# Substitutions in a minibinder against a Brevibacillus distal rod protein

The target was the distal rod protein of Brevibacillus, or possibly one domain of it.

Target sequence: MQSLNISTSALRAVQQVLDVTSNNIANVNTVGFKGSSADFSELLSDTMDKQPVTDQVNRNTPAGISIGSGVKLGMTRTSLKQGGVLTTEAPTDLMIEGDGMFIVRKQMMDENGQVIFRNGRPAEEYYATRNGNFHLQKNANERYNLLTATGEVLVDASGIEIDIDDPQGGQITVNDHGEILVNGKSASISTIPLFKIKNQDRYERVGQNNLRITNNAADLAGMTRIDYASGEGQLRQGMLETSNVELNHEMTQLMLAQRAYQFNARALSISDQMMSTANMLRSR

Starting binder sequence: SSPKAEVNRRVLDQADALDRQLRRARRRRAGEDNTELDALLAAVEVLREKYRRALDAGDPDAVSEDDAEFHFFVRLLVERFLDENAQ

Computed backbone of the complex, before any changes:
């Protein structure tokens, strides 16, 4: 019974690694994507060391003690490593160099394109993202907002959409401190804020690269606006951050997970045959 | 009109709306534990006073990016509270 439980637990760990690795590979070309880490070698070692073999674990058998200290079955960790640089020369493409994420707002719509209301208020969701692939959209006031491809609007520190003066045929300039200019003059009173998000793994991923900001105090306490003067983060115009997924590493993890799956499936089949044999002997 | 003052006006209007909604919810919750609701009302009142004062003085820079961030977070917390308690 112990080896059956351990093999079932190991299969769940392998499924988690397969899911994480497959998602990373699917997003290797996704702008601003931060891959999740589920190192299968650590998960496999931890799973095998948790077999209940108390007589083998004495004070002089340290291998089971040191393994698994940082990795558990229910946990994946997002890699926060800076991705690469894609130079696009588009004035509304923005890359975050260093720490930080943009905050964008989605207006919730029903299937007919009508605004959903909650308690007499328009229902809105906020996301944090590293994806700086924006475009200008004219609003009702003949000013401009920055939107993602999926229609979320870039917001300022108060959660209000950033309004940009009509560039009048000129191009906007965004400096490294998030100020928006046209012809050397400020074109918006709002600067583009960057927020550092502690413990990104507690946030729900939505779509390819958005973290859904849940409206509770613990999540908001983990969000800190970056002071650009600190140097923790800055903006680069005309560039996009590529995925930080290392394809060779992910393919290796996939191969290891597939191998471990086959091994554990065989172990589970042998255990089932042993139980079937034991039941047949007992009924005699 | 000053664009910064326009943004500050919009923030104050939002805070005023939150205040009205929270007070309405408080009347419906007579006799319940209103510790969280009263904390939210207090936070909204701090914001309303600061933005009102800035607008009245004609000094749009009397409110900071930290005030804007606080307003954003308070609004999100209030909206969640109202959604969970409006049933």
């Amino acid at each position: 019974m112990q080896s059956l439980n351990i093999s079932t637990s190991a299969l769940r760990a392998v499924q988690q690694v397969l899911d994480v690795t497959s998602n990373n590979i699917a997003n290797v070309n996704t702008v601003g994507f931060k891959g999740s880490s589920a190192d299968f070698s650590e998960l496999l070692s931890d799973t095998m060391d948790k077999q209940p073999v108390t007589d083998q674990v004495n004070r002089n058998t340290p291998a089971g003690i040191s393994i698994g200290s940082g990795v558990k079955l229910g946990m994946t960790r997002t890699s926060l490593k800076q991705g690469g640089v894609l130079t696009t020369e588009a004035p509304t493409d923005l890359m975050i160099e260093g720490d930080g994420m943009f905050i964008v707002r989605k207006q919730m719509m029903d299937e007919n394109g009508q605004v959903i209301f909650r308690n007499g208020r328009p229902a809105e969701e906020y996301y944090a993202t590293r994806n700086g692939n924006f475009h200008l959209q004219k609003n009702a006031n003949e000013r401009y907002n920055l939107l993602t491809a999926t229609g979320e609007v870039l917001v300022d520190a108060s959660g209000i959409e950033i309004d940009i003066d009509d560039p009048q045929g000129g191009q906007i300039t965004v400096n490294d401190h998030g100020e928006i200019l046209v012809n050397g003059k400020s074109a918006s009173i709002s600067t583009i804020p960057l927020f550092k998000i502690k413990n990104q793994d507690r946030y729900e991923r939505v779509g390819q690269n958005n973290l859904r900001i849940t409206n509770n105090a613990a999540d908001l306490a983990g969000m800190t606006r970056i002071d650009y003067a600190s140097g923790e983060g800055q903006l680069r115009q005309g560039m996009l951050e590529t995925s930080n997924v290392e394809l060779n590493h992910e393919m290796t993890q996939l191969m290891l997970a597939q191998r471990a799956y086959q091994f554990n499936a065989r172990a589970l089949s042998i255990s089932d045959q042993m139980m079937s044999t034991a039941n047949m002997l007992r009924s005699r | 009109s000053s664009p910064k003052a326009e943004v500050n006006r919009r923030v104050l209007d939002q805070a005023d709306a939150l205040d009205r909604q929270l007070r309405r919810a408080r009347r419906r919750r007579a006799g319940e534990d209103n510790t969280e609701l009263d904390a939210l009302l207090a936070a909204v009142e701090v914001l309303r006073e600061k933005y009102r004062r800035a607008l009245d003085a004609g000094d749009p820079d009397a409110v900071s990016e930290d005030d804007a961030e606080f307003h954003f977070f308070v609004r999100l917390l209030v909206e969640r509270f109202l959604d969970e308690n409006a049933q």

All structures and effects described here were computed, and none was measured by experiment.

## 1. F72->V/L77->T/E79->R/D83->Y

In the starting binder, the first working design, F72 lay against target I103, Y126, S158 and G159, and L77 against target N216, A217 and L220. Binder E79 touched target R121, while D83 formed a salt bridge with that arginine and a hydrogen bond with target N119.

According to the prediction, the variant bound far worse than the working design. No reliable pose emerged. Smaller side chains at 72 and 77 may have buried less surface, and replacing both acids probably made R121 a less favorable neighbor.

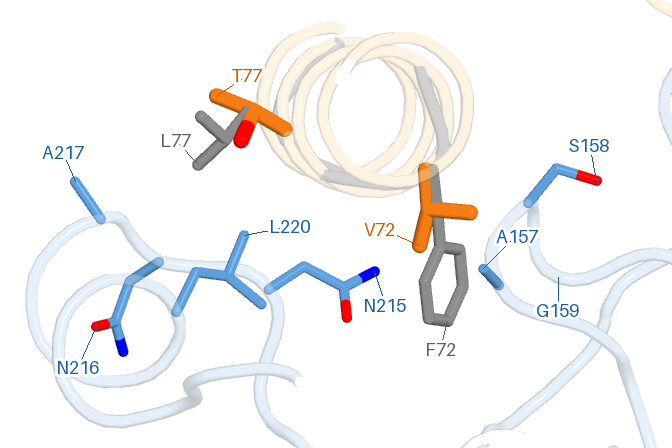
F72->V/L77->T overlaid on the earlier pose, with old side chains gray, new ones orange and target residues, including S158, G159, A217 and L220, blue. Each close-up shows one of several predicted models, with close polar atoms joined by dashes; only those that persist from model to model count as bonds in the text.

## 2. R10->F/L82->Q

Binder R10, on helix 1, rested on target I160 and paired with E161, close to the like charge of target R105. Binder L82 only grazed target N119 and R121.

Predicted affinity went sharply down, and the binder could not be placed with confidence. Since L82 had made so little contact, the lost salt bridge was the likelier cause.

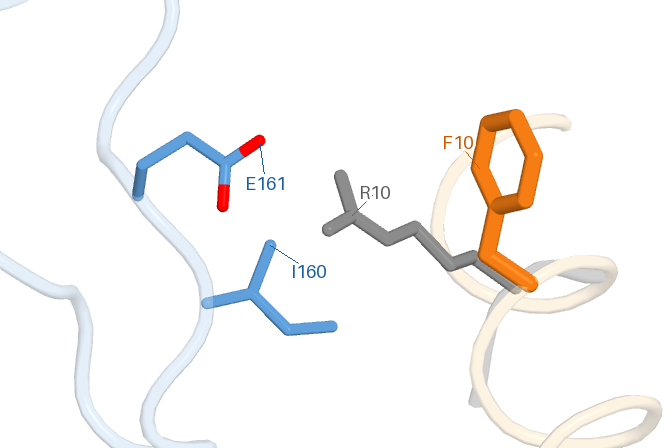
R10->F overlaid on the earlier pose beside target I160 and E161.

## 3. A68->N/E69->K

Binder A68 sat against target A157 and S158, while E69 touched target F195 and formed a salt bridge with R225.

Built into the working design, these substitutions greatly loosened predicted binding. The pose was uncertain, but the charge reversal at 69 plausibly replaced attraction to R225 with repulsion.

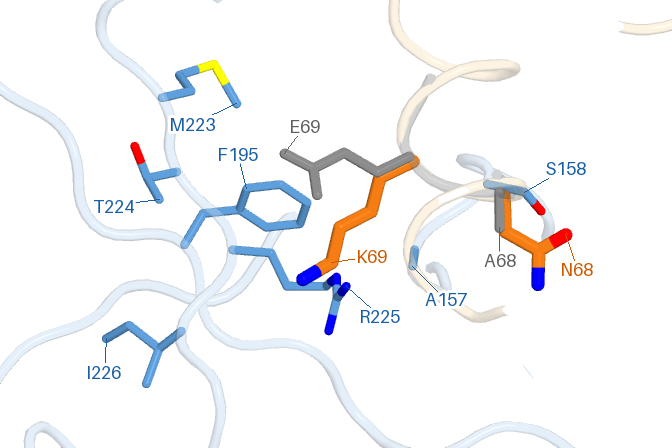
A68->N/E69->K overlaid on the earlier pose near target A157, S158, F195 and R225.

## 4. R10->H/E69->L

Both original binder residues formed salt bridges, R10 with target E161 and E69 with target R225.

The variant was predicted to bind worse than the working design. H10 still touched target I160, and L69 target F195, but both bridges disappeared. Binder R75 gained a hydrogen bond to the target G159 backbone, while binder K4, Q21 and F73 lost contact with target I189, R121 and F195, respectively. The cost may have come from R10 or from the reduced packing, and could not be assigned to E69.

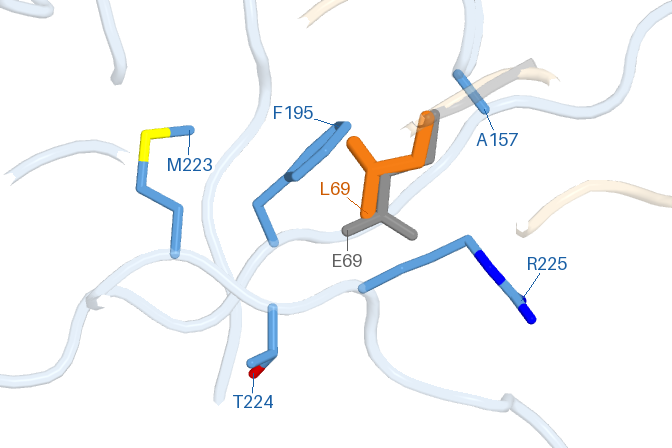
E69->L beside target F195, M223 and R225.

## 5. E65->R/D66->N/L76->M/D83->W

Binder E65 brushed target A157, T191 and R225, and L76 nestled among target Y126, N215 and L220. Binder D66 and D83 paired with target R225 and R121, respectively.

Computed affinity fell steeply, with no dependable pose. Removing acids near two target arginines offered a likely explanation, although the individual effects could not be separated.

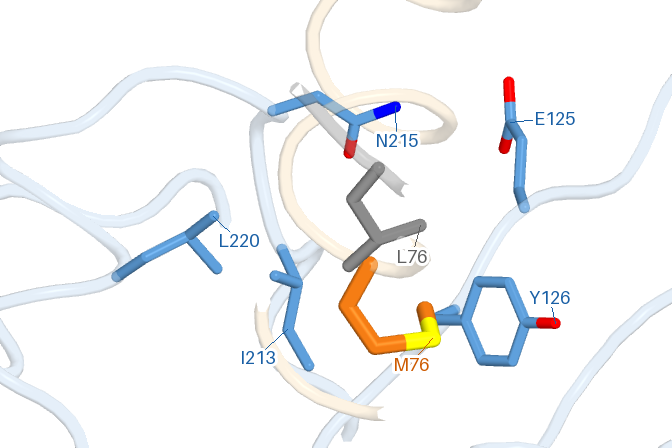
L76->M overlaid on the earlier pose among target Y126, N215 and L220.

## 6. L76->I/L77->F/R80->M/L82->Y

Binder L76 and L77 both leaned on target L220. R80 lay along target N215 and N216, hydrogen-bonding to the N215 backbone, while binder L82 made only glancing contact.

Introduced together, the substitutions severely weakened modelled binding and left the pose unresolved. Methionine could not supply arginine's hydrogen bond, and the reshaped side chains at 76 and 77 may have fitted poorly despite remaining hydrophobic.

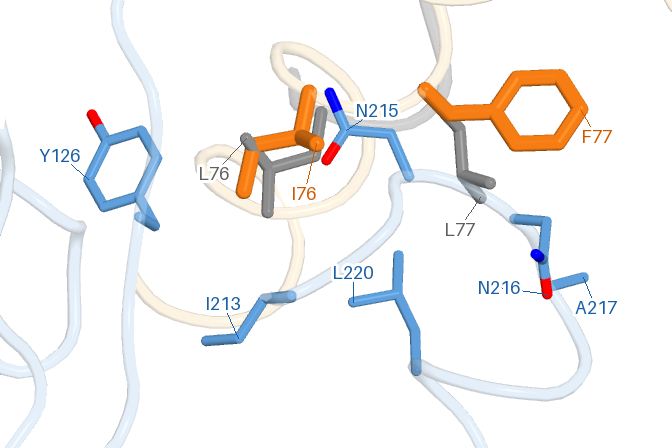
L76->I/L77->F overlaid on the earlier pose near target Y126, N215, A217 and L220.

## 7. R75->Q/L76->V/R80->K

Binder R75 donated hydrogen bonds to target Y126 and the S158 backbone. Binder L76 and R80 both met target N215.

The prediction had this variant binding far worse than the working design, without a trustworthy pose. All three replacements were shorter, so they may have failed to reach their partners.

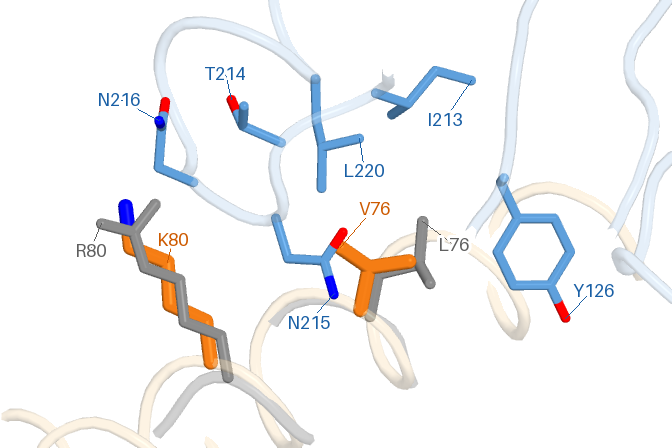
L76->V/R80->K overlaid on the earlier pose near target Y126, N215, N216 and L220.

## 8. A68->K/E79->Y

Binder A68 offered only a methyl side chain to target A157 and S158. E79 touched target R121 without forming a salt bridge.

Predicted affinity went up, and this variant became the working design. K68 kept alanine's partners and added a backbone hydrogen bond to S158, while Y79 lay against R121. Binder H71 gained a hydrogen bond to target S158, and E69 gained packing and a hydrogen bond with target R225, although binder P3, R10 and Q21 lost packing contacts. An aromatic face often suits arginine, so tyrosine may have helped, as may a subtle reseating of helix 3.

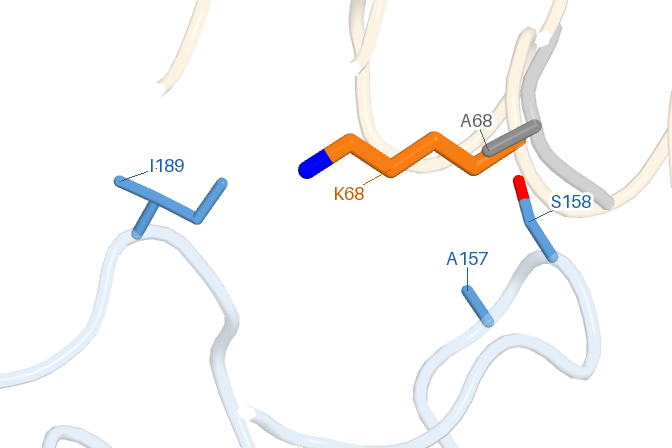
A68->K beside target A157, S158 and I189.

## 9. P3->E/E65->L/Y79->W/R80->G

Binder P3 now scarcely reached target I189, while E65 hydrogen-bonded to target T191 and touched R225. Y79 covered target R121, and R80 lay along target N215 and N216.

Placed in the new working design, this set greatly loosened predicted binding, and no convincing pose remained. Glycine at 80 was a reasonable suspect, because it removes side-chain packing and tends to destabilize helices.

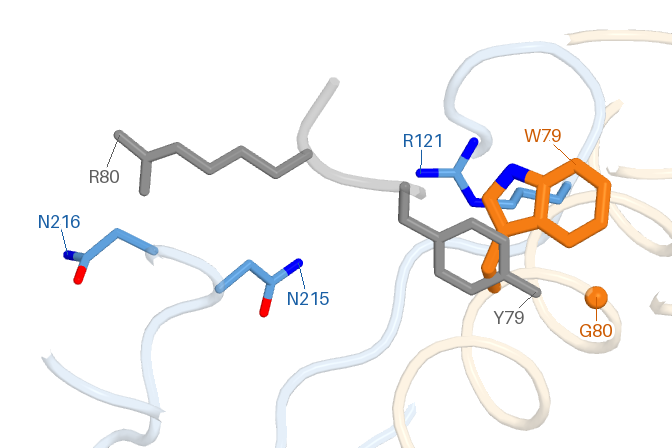
Y79->W/R80->G overlaid on the earlier pose near target R121, N215 and N216.

## 10. K68->V/D83->I

Binder K68 contacted target A157 and S158, and D83 linked target N119 and R121.

According to the prediction, the variant bound far worse than the working design. Its contacts could not be assigned reliably. Isoleucine could make neither of aspartate's polar interactions, and two beta-branched residues may also have strained helix 3.

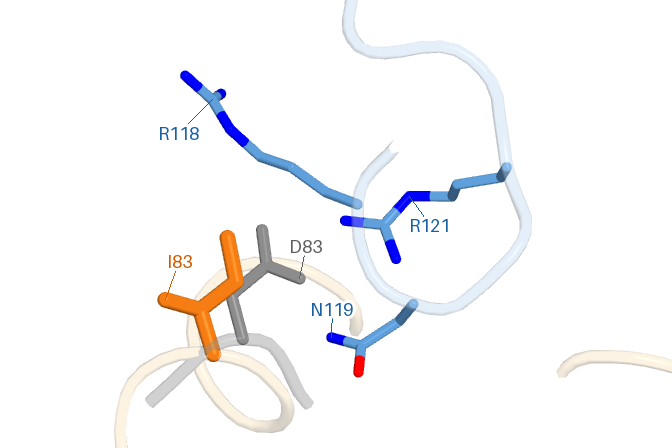
D83->I overlaid on the earlier pose beside target R118, N119 and R121.

## 11. E65->K/F72->L/R75->G/L76->V

Binder F72, R75 and L76 converged on target Y126, while E65 sat by target T191 and R225.

Modelled affinity dropped heavily, and the binder found no well-defined position. Trimming three central side chains probably hollowed out the interface, and K65 may have been repelled by R225.

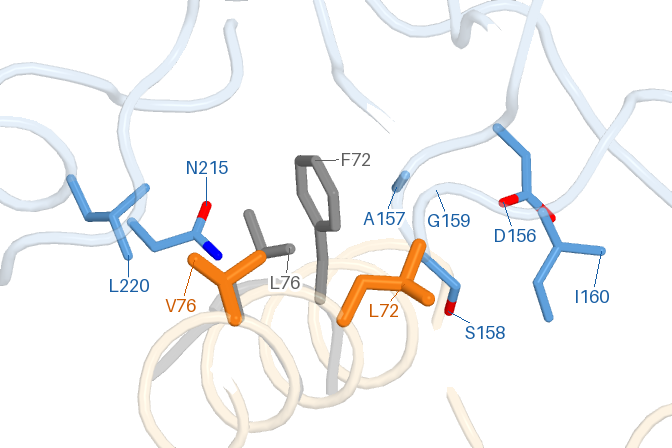
F72->L/L76->V overlaid on the earlier pose near target S158, G159, N215 and L220.

## 12. K68->S/D83->S

Serine replaced both binder K68, which adjoined target A157 and S158, and binder D83, the partner of target N119 and R121.

In the working design, this pair was predicted to weaken binding greatly. No reliable pose was obtained. Read alongside design 10, the result suggested that polarity alone could not replace the charge at 83, the long side chain at 68, or both.

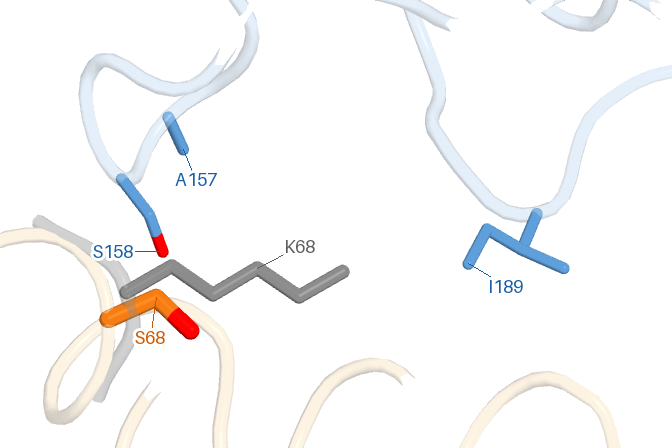
K68->S beside target A157, S158 and I189.

## 13. E65->K/L82->V/D83->E

Binder E65 hydrogen-bonded to target T191, and L82 now made a backbone hydrogen bond with target N119. D83 engaged target N119 and R121.

The variant was computed to bind far worse than the working design, with its placement uncertain. Glutamate preserved the charge at 83, but its extra methylene may have misaligned the carboxylate. Lysine near target R225 was an equally plausible cause.

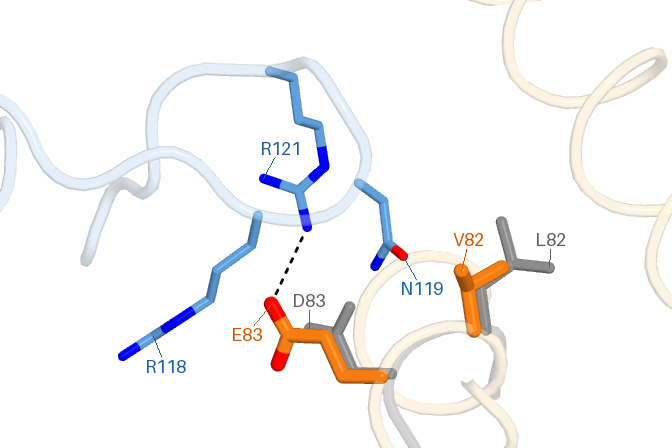
L82->V/D83->E beside target R118, N119 and R121.

## 14. E65->L/E69->T/L82->I

Binder E65 and L82 were hydrogen-bonded to target T191 and N119, respectively. E69 touched target F195 and held R225 through packing, a salt bridge and a hydrogen bond to its backbone.

Predicted affinity rose, and all three substitutions joined the working design. L65 lay against target T191 and R225, T69 against target F195, and I82 against target N119. On helix 1, P3 regained target I189, K4 hydrogen-bonded to target S188, and E6 paired with target R143. Binder V7 lost I189, and K68 and H71 lost their hydrogen bonds to target S158. Nonpolar packing and the new helix 1 contacts apparently outweighed the polar bonds given up, including the E69 salt bridge.

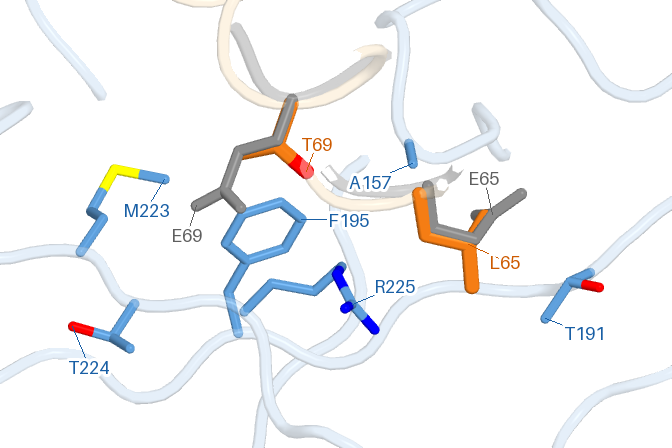
E65->L/E69->T near target T191, F195 and R225.

## 15. P3->I/V7->T/H71->F/L76->M

Binder P3 touched target I189, V7 touched target I160, and H71 skimmed target S158. L76 sat among target Y126, N215 and L220, making a backbone hydrogen bond to N215.

Added to the working design, these substitutions tightened predicted binding and were retained. I3 spread across target R143, D163, D165 and I189, and F71 settled on S158. T7 and M76 kept their predecessors' packing partners, though the hydrogen bond at 76 disappeared. Binder R10 gained a salt bridge with target D163, while R75 lost its bond to S158. Broader packing at 3 and 71 probably contributed. Since L76->M had also appeared in design 5, its companions there seemed the likelier cause of that loss.

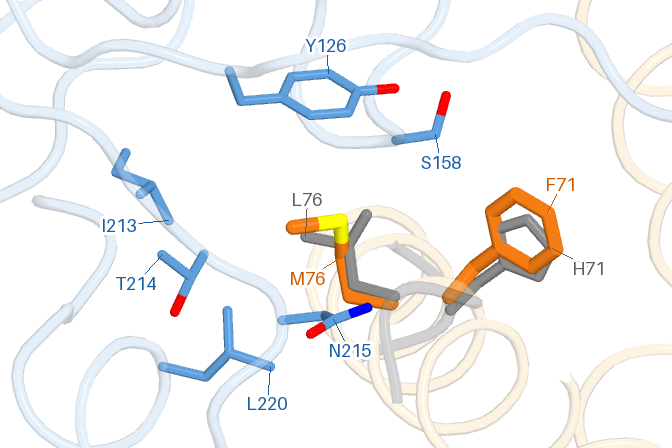
H71->F/L76->M near target Y126, S158, N215 and L220.

## What the predictions favored

Design 15 was the best overall, with a confidently modelled interface and far better predicted binding than the start. It combined the substitutions of designs 8, 14 and 15.

Final binder sequence: SSIKAETNRRVLDQADALDRQLRRARRRRAGEDNTELDALLAAVEVLREKYRRALDAGDPDAVSLDDKTFFFFVRMLVYRFIDENAQ

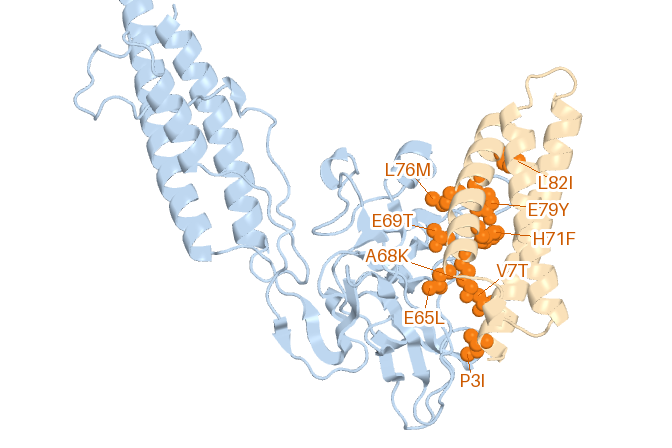
The final complex, with the target pale blue, the binder pale orange and side chains differing from the start as orange spheres.

The predictions favored a hydrophobic center on binder helix 3: F72, F73, L77 and leucine or methionine at 76, facing target I103, Y126, F195, L220 and M223. Around it they favored arginine at 75 and 80, and aspartate at 66 and 83 opposite target R225 and R121. L65, K68, T69, F71, Y79 and I82 supplied the binder's peripheral packing. Helix 1 added a hydrophobic residue at 3 and complementary charges, with E6 facing target R143 and R10 facing target E161 and D163.

The predictions disfavored designs that shortened binder residues 72, 75 or 80, put beta-branched residues at 76, placed positive charge at 65 or 69, or replaced R10 or D83. Because every substitution was made alongside others, these preferences remained inferences from combinations.